# Side-chain replacements in a minibinder against a periplasmic binding fold protein

The target was a type 1 periplasmic binding fold superfamily protein from Bacteroidota, possibly a single domain of it.

Target sequence: MKTENTILKNIKKASLIALSSIALISCSDDDDAPEAINDEEVITTVIIELTPQAGGTAVTLMSKDDDGTNGPNAPVVTVENLAANTTYNGTITLLNETESPAEDITLEVEEEDDEHQFFYTVSGAISGTEYTDIDEDGNPVGITFTLSTGDAGAATLGVTLRHEPKKPNDGTTADAGGATDVEQTFSFDVE

Starting minibinder: QSSSSSSLASSSGSLSSKYRKYIRKFNALKRFLYIRLMKRIRKMIKLLEARLAKTKDKKEKKKITKKIAKYQKMLEKVRKKLQKYVSQ

Predicted structure:
């Protein structure tokens, strides 16, 4: 019963010893660094939450690329409609749900904020977006943003995550360059 | 926010004050963002530690331990970045 602190000490010592043994094993799974890179680059779920600045119920846009029997051609996309003439605070979350617990890839994007940027493209009844976060150099990242709607109508919101873009840039992927990590478009109505 | 030429002419000390105000706002935002990030990383580590405690399979224990080490390294990197914005 009083062994929880002793167990923690032993676990820490065993972890340190295991890490040393793993570092010495050049002929084992750890020489397979691609496994760690693949884990960090797997994104199954894109979630955009939009909360009205004036208050009210948040709305969610979600894309889930389920590997079940549907295969990669059938991601499940769910959307909710937005209110007209409303400004929302937006937050994006990227998950790897092949892991348990699910891995929040957004944490890595935020830790490497100067190496990443989200780009938002809009059509229809969305009047615009604005970045509300900054990286360590004062440039945008796009984990948080605002989104404003106009009059009622059909709308789209596209999001693209670029790795190693030119920063600063003009807010477009064409100027920014870099490699695409995620690309998703959501179609919904503004009402 | 009607600014005029008299505002500009009188603002050389005010430019230094405006610059310091911008730096304080930038630092405050970065502190907020990195503190929030550290909290979320710590939450992820706690979830992984709870999973590790329930896991008996040796191969899965090794995988979870490696992930914990990854997030602990990430946490330290963010802590070091945060220090840049605490001192100024």

All structures and changes in binding described here were computed, not measured.

## K30L

In the starting design, which served as the first reference, K30 of binder helix 1 formed a salt bridge with target D113, hydrogen-bonded to the I134 backbone and lay against I134 and D135. Against this reference, K30L was predicted to lose heavily on binding. No reliable complex emerged. Leucine lacks the charged amino group, and this version of the interface apparently had too little other support to do without it.

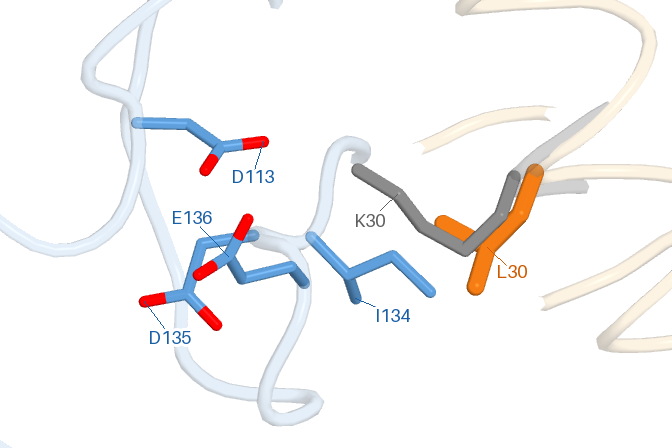
K30L laid onto the earlier pose near target D113 and I134 to E136, with the old side chain gray, the new one orange and target residues blue. Each close-up shows one of several predicted models, with close polar atoms joined by dashes; the text follows the consensus of the predictions, so the two can differ.

## K63F

K63, in binder helix 2, paired with target E99. Predicted binding strength for the K63F variant was far below that of the reference. The phenylalanine rested against E99, the binder moved, and its K30 lost contact with target D135. Trading an ion pair for simple packing seemed costly in this background.

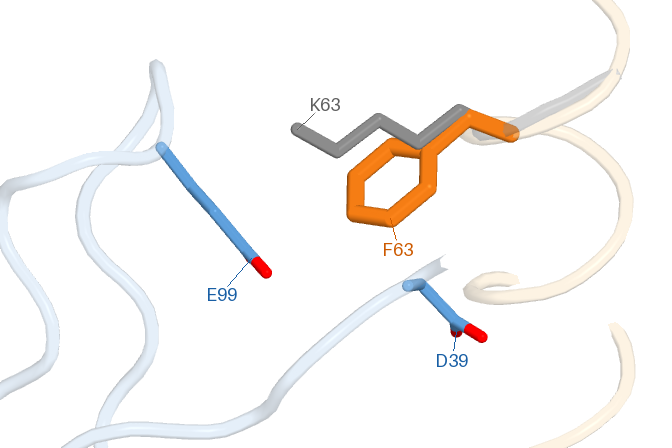
K63F near target D39 and E99, with the old binder laid onto the new pose.

## M44Q

M44 of binder helix 1 lay against target P101. Its replacement by glutamine left modelled affinity about as it was. In an altered pose, Q44 hydrogen-bonded to the backbone of target A102 and touched L107, perhaps an even exchange for the proline contact. The reference was kept.

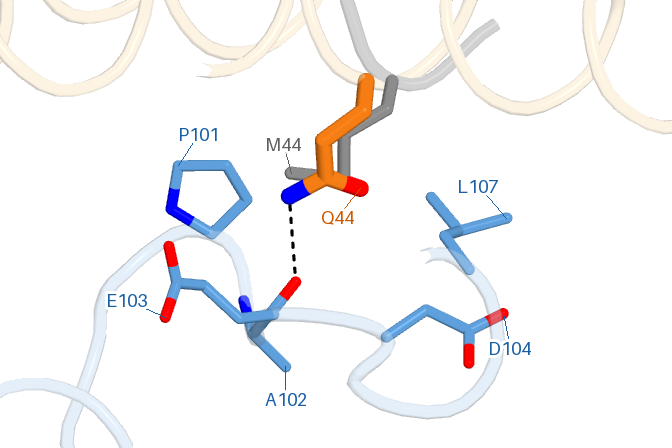
M44Q beside target P101 to D104 and L107.

## I41T and K62E

Binder I41 grazed target L107, while K62 had no lasting partner. The I41T/K62E variant was computed to be a much weaker binder than the reference, and its placement was uncertain. Such sparse contacts did not explain the loss. A smaller, polar residue beside L107 or a new negative charge facing an acidic target could have been responsible.

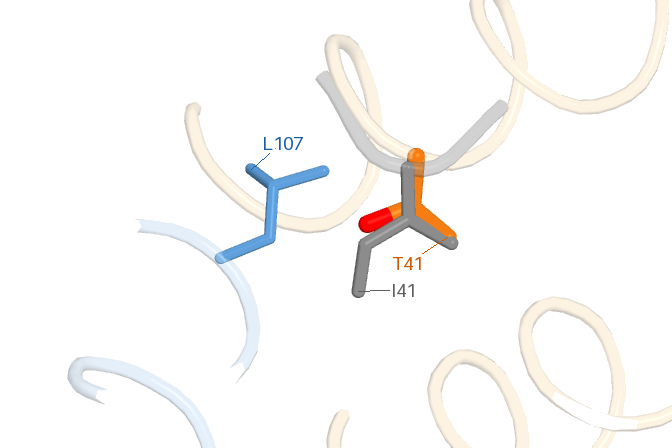
I41T laid onto the earlier pose beside target L107.

## M74N

M74 of binder helix 2 nestled against target L107, E108 and E111. In the predictions, M74N looked like a long step backward, with no dependable bound arrangement. Short, polar asparagine probably could not cover the leucine and the glutamate stems as flexible methionine had.

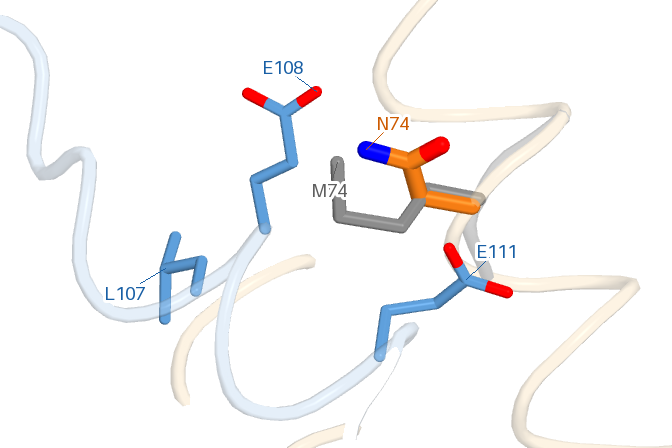
M74N laid onto the earlier pose by target L107, E108 and E111.

## R36K

R36 of binder helix 1 only brushed target E110 and T144. The binder bearing R36K was expected to hold the target far less well than the reference. It could not be placed with confidence. The charge was conserved and the old contacts were marginal, so the cause remained unclear.

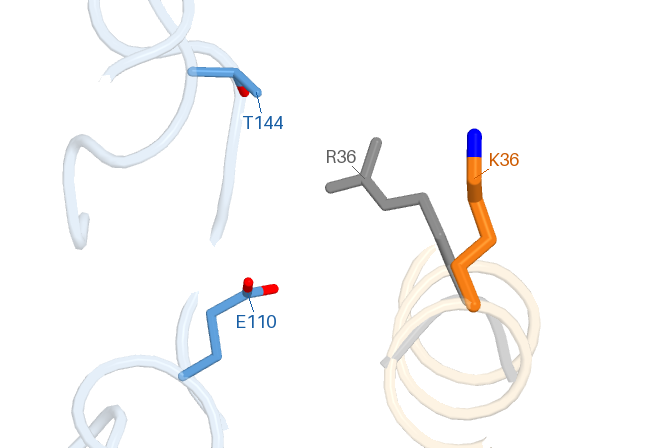
R36K laid onto the earlier pose near target E110 and T144.

## L37E, R40I and R51Y

In binder helix 1, L37 touched target L107, E110 and E111; R40 formed salt bridges with D104 and E110 and touched L107; and R51 leaned on P101. L37E, R40I and R51Y together were predicted to lose badly to the reference, yielding no trustworthy complex. Adding a carboxylate and removing an arginine among target acids plausibly caused repulsion, although the variant isolated no single replacement.

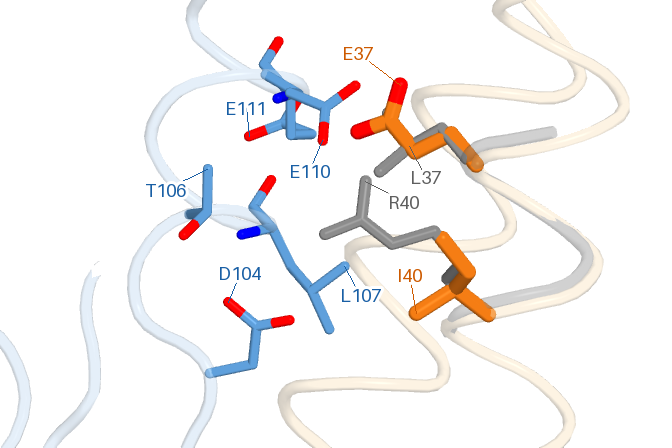
R40I and L37E laid onto the earlier pose by target D104, T106, L107, E110 and E111.

## R51H

Binder R51 lay on target P101 without forming an ion pair. Modelled binding strength for R51H was higher than for the reference. The histidine kept the proline contact and hydrogen-bonded to the backbone of target S100, while the binder resettled and its M44 left P101. A compact ring with a hydrogen-bonding nitrogen apparently suited this loop better than a long cation. This variant became the reference.

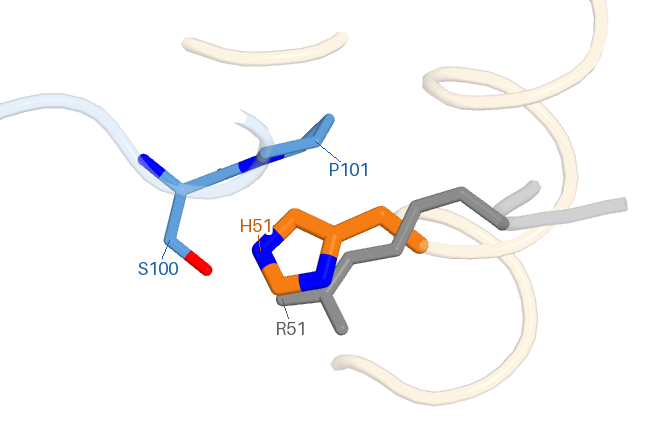
R51H beside target S100 and P101.

## L29V, L48A and K63A

Binder L29 touched target I134, L48 touched P101, and K63 paired with E99. Combining L29V, L48A and K63A sharply weakened predicted affinity. V29 still reached I134, but A48 scarcely met P101 and A63 had no partner. The binder also moved, losing the contact of its L33 with target D133 and the salt bridge of its K81 with E111. Shortening several side chains at once probably removed too much contact surface.

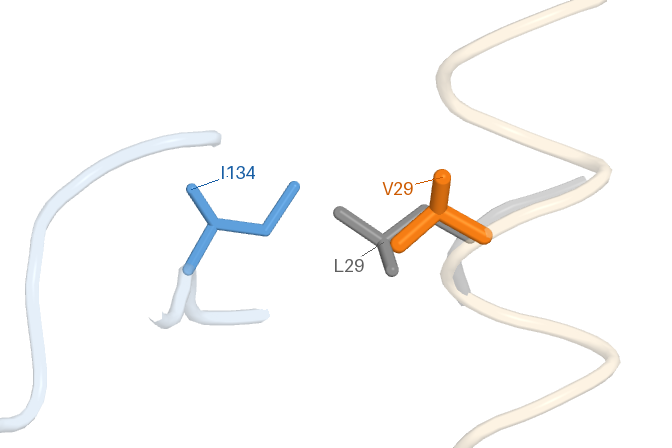
L29V beside target I134, with the old binder laid onto the new pose.

## L33Q and K63F

Binder L33 rested on target D133, and K63 paired with E99. The L33Q/K63F variant was predicted to be a stronger binder than the reference, and replaced it. Q33 retained the D133 contact and added a hydrogen bond to the target's I134 backbone, while F63 lay against E99. Binder Y34 switched its hydrogen bond from target D113 to E136. Since K63F alone had been harmful, the glutamine may have compensated, but it was never tested singly and the background now included H51.

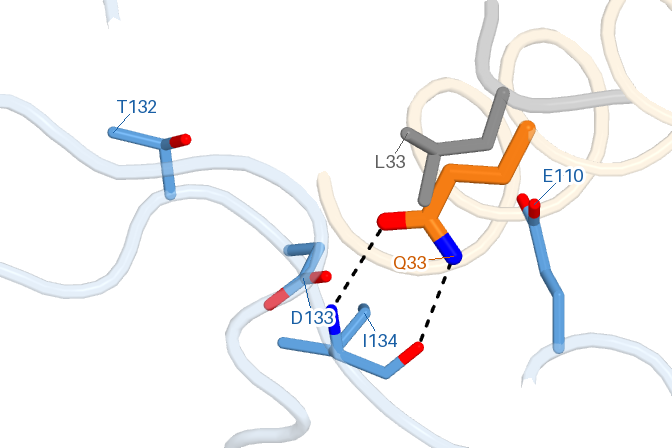
L33Q among target E110, T132, D133 and I134.

## R40I

Binder R40 still bridged target D104 and E110 and lay against L107. On its own, R40I looked like a severe setback in the computation, leaving the binding mode unresolved. Isoleucine offers hydrocarbon for L107 but no charge for the carboxylates. That deficit might also have sufficed to undermine the earlier variant containing R40I.

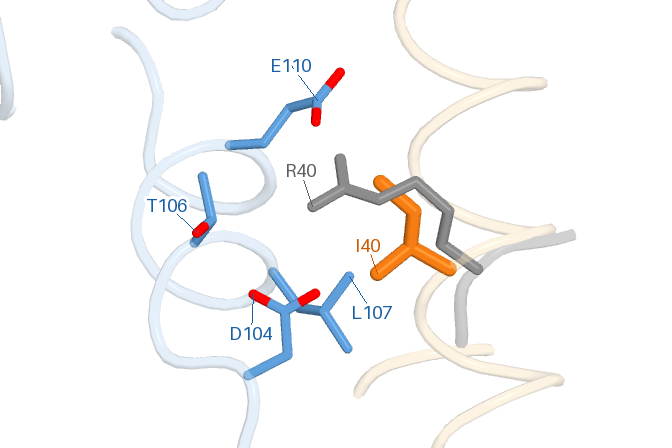
R40I laid onto the earlier pose by target D104, T106, L107 and E110.

## R36M and K67R

Binder R36 skimmed target T91 and E110, and K67 of helix 2 paired with E99 and E103. The binder bearing R36M and K67R was expected to hold about as well as the reference, which was retained. M36 made no persistent contact. R67 kept the E103 salt bridge and exchanged E99 for hydrogen bonds to the target backbone at S100 and P101, possibly an even trade. Arginine was apparently not indispensable at position 36.

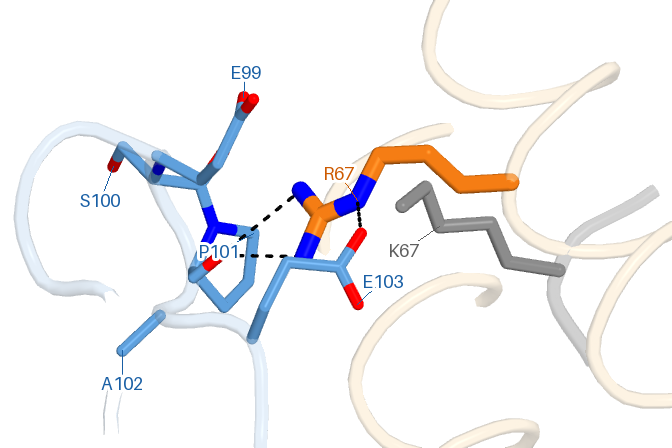
K67R beside target E99 to E103.

## M44Q, L48Y and K77R

Binder M44 now touched target E103 and L107, L48 touched P101, and K77 only just reached E111. M44Q, L48Y and K77R together were predicted to beat the reference, and were carried forward. Q44 hydrogen-bonded to the target backbone at A102 and D104, Y48 lay on P101, and R77 formed a salt bridge with E111. Binder R36 and K84 gained salt bridges with target E110 and E136, respectively, while K81 left E136. Aromatic rings suit proline and arginine reaches farther than lysine, but no replacement could be credited individually; M44Q alone had earlier been neutral.

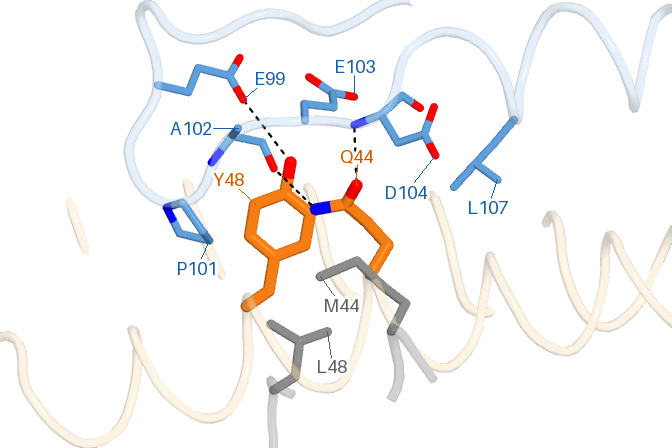
M44Q and L48Y along target E99, P101 to D104 and L107.

## S5F and S6A

S5 and S6, in the binder's N-terminal loop, had no regular contact with the target. Computed binding strength for S5F/S6A was about level with the reference, which stayed. Neither new residue engaged the target, suggesting that this loop lay outside the interface.

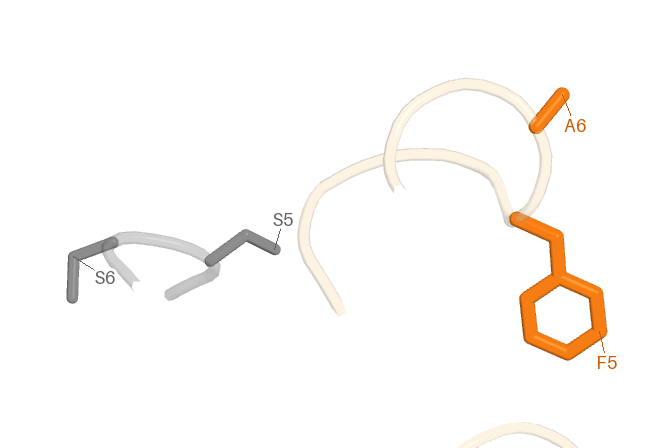
S5F and S6A, with the old binder laid onto the new pose and no target residue close enough to draw.

## S6A and L47A

Binder S6 had no partner, whereas L47 of helix 1 touched target P101. S6A with L47A left predicted affinity essentially unchanged, and was not adopted. A6 remained free and A47 still met the proline. With Y48 and H51 also on P101, bulk at position 47 was probably unnecessary.

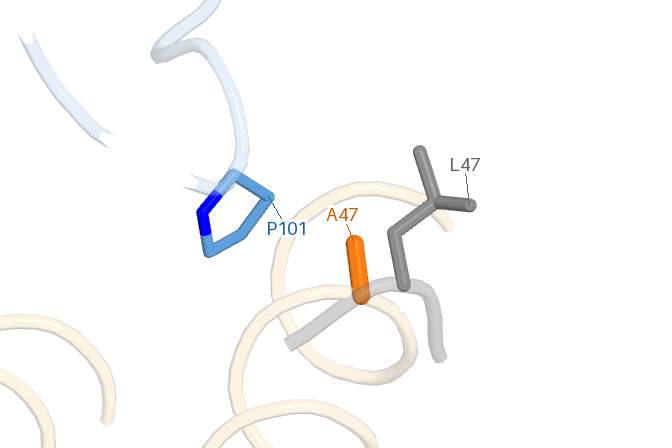
L47A beside target P101.

## F26K, K30L and K61R

Binder F26 lay on target I134 and G138, K30 engaged D113 and I134 to E136, and K61 had no stable contact. The variant with F26K, K30L and K61R was modelled as little different from the reference, which stood. In a displaced pose, K26 touched I134 and hydrogen-bonded to the E136 backbone, L30 touched I134 and E136, and R61 remained unengaged. Binder Y34 returned to target D113 and K81 paired with E136, perhaps offsetting the losses.

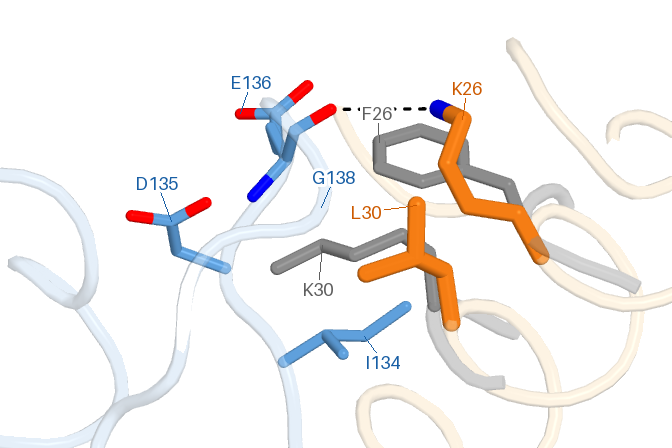
K30L and F26K by target I134, D135, E136 and G138, with the old binder laid onto the new pose.

## K30L in the current reference

Binder K30 held its salt bridge with target D113, its hydrogen bond to the I134 backbone and its packing along that loop. K30L alone now looked like a draw in the predictions, so the lysine stayed. L30 touched target I134 and E136, and again binder Y34 took up D113 while K81 paired with E136. Contacts acquired since the start, such as the Q33 bond to the same backbone, may have made a once critical lysine dispensable.

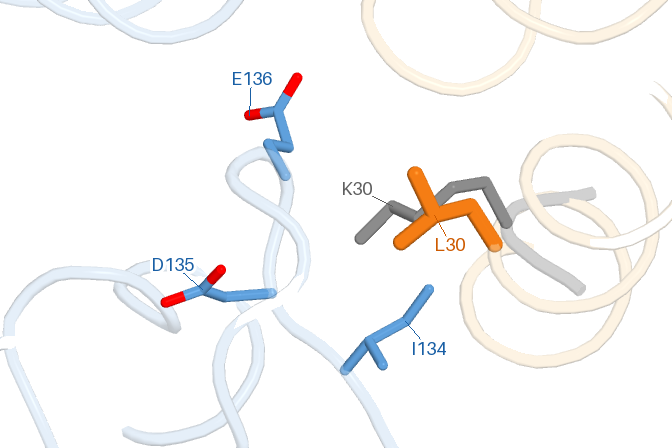
K30L by target I134 to E136, with the old binder laid onto the new pose.

## S5F, S16T and Y34A

Binder S5 and S16 made no sustained contacts, while Y34 touched and hydrogen-bonded to target E136. The binder bearing S5F, S16T and Y34A was expected to hold about as well as the reference, and did not displace it. None of the new residues engaged the target. Binder K30, K84 and Y85 also lost interactions with E136, while F26 gained one, suggesting that the interactions with this glutamate contributed little.

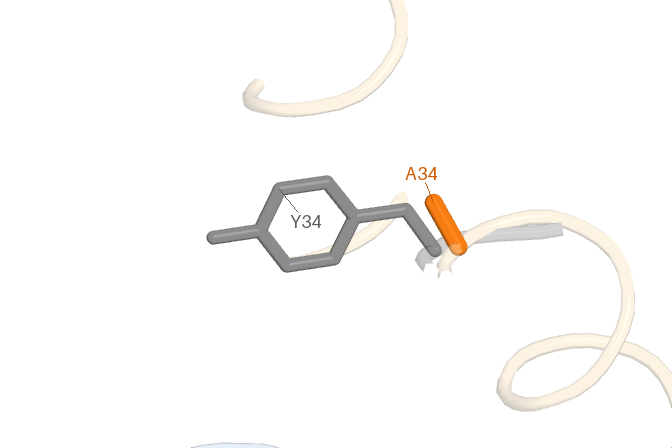
Y34A, with the old binder laid onto the new pose and no target residue close enough to draw.

## The resulting design

The best design carried L33Q, M44Q, L48Y, R51H, K63F and K77R. It was predicted to bind far better than the start, with a confidently modelled interface.

Final sequence: QSSSSSSLASSSGSLSSKYRKYIRKFNALKRFQYIRLMKRIRKQIKLYEAHLAKTKDKKEKKFITKKIAKYQKMLERVRKKLQKYVSQ

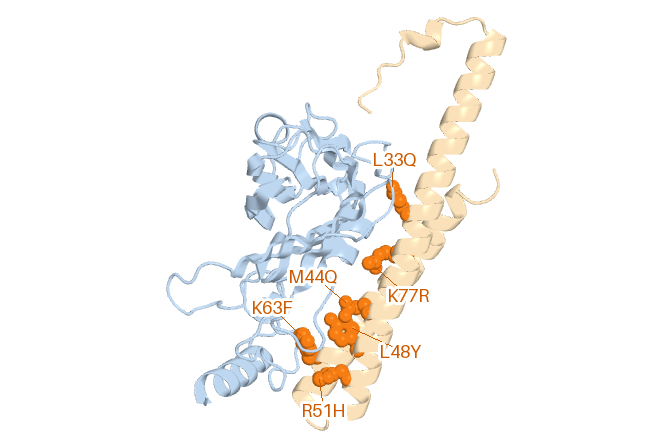
The whole final complex, with the target pale blue, the binder pale orange and side chains differing from the start as orange spheres.

## What the target asks of a binder

The predictions favored a nonpolar patch over target L107, flanked by positive charges for the surrounding acids. Single replacements supported arginine at binder position 40, between target D104 and E110, and a long hydrophobic residue at 74. Binder L37 and I41 completed the patch, and K67, K70 and R77 paired with nearby glutamates, though none was tested singly.

On the target's loops, the predictions favored side chains that both packed and hydrogen-bonded to backbone. Binder H51 at target S100 and P101 was the clearest case. Q33 at target I134, Q44 at A102 and D104, and Y48 on P101 were favored only within combinations.

The predictions argued against removing the charge at binder position 40, placing a short polar residue at 74 and, less certainly, adding acids or trimming several contact residues together. Lysine at 36 fared poorly for unclear reasons, and the cost of losing lysine at 30 or 63 depended on the rest of the design. In the final background, changes at 26, 34, 47 and the N-terminal loop were tolerated but brought no predicted gain.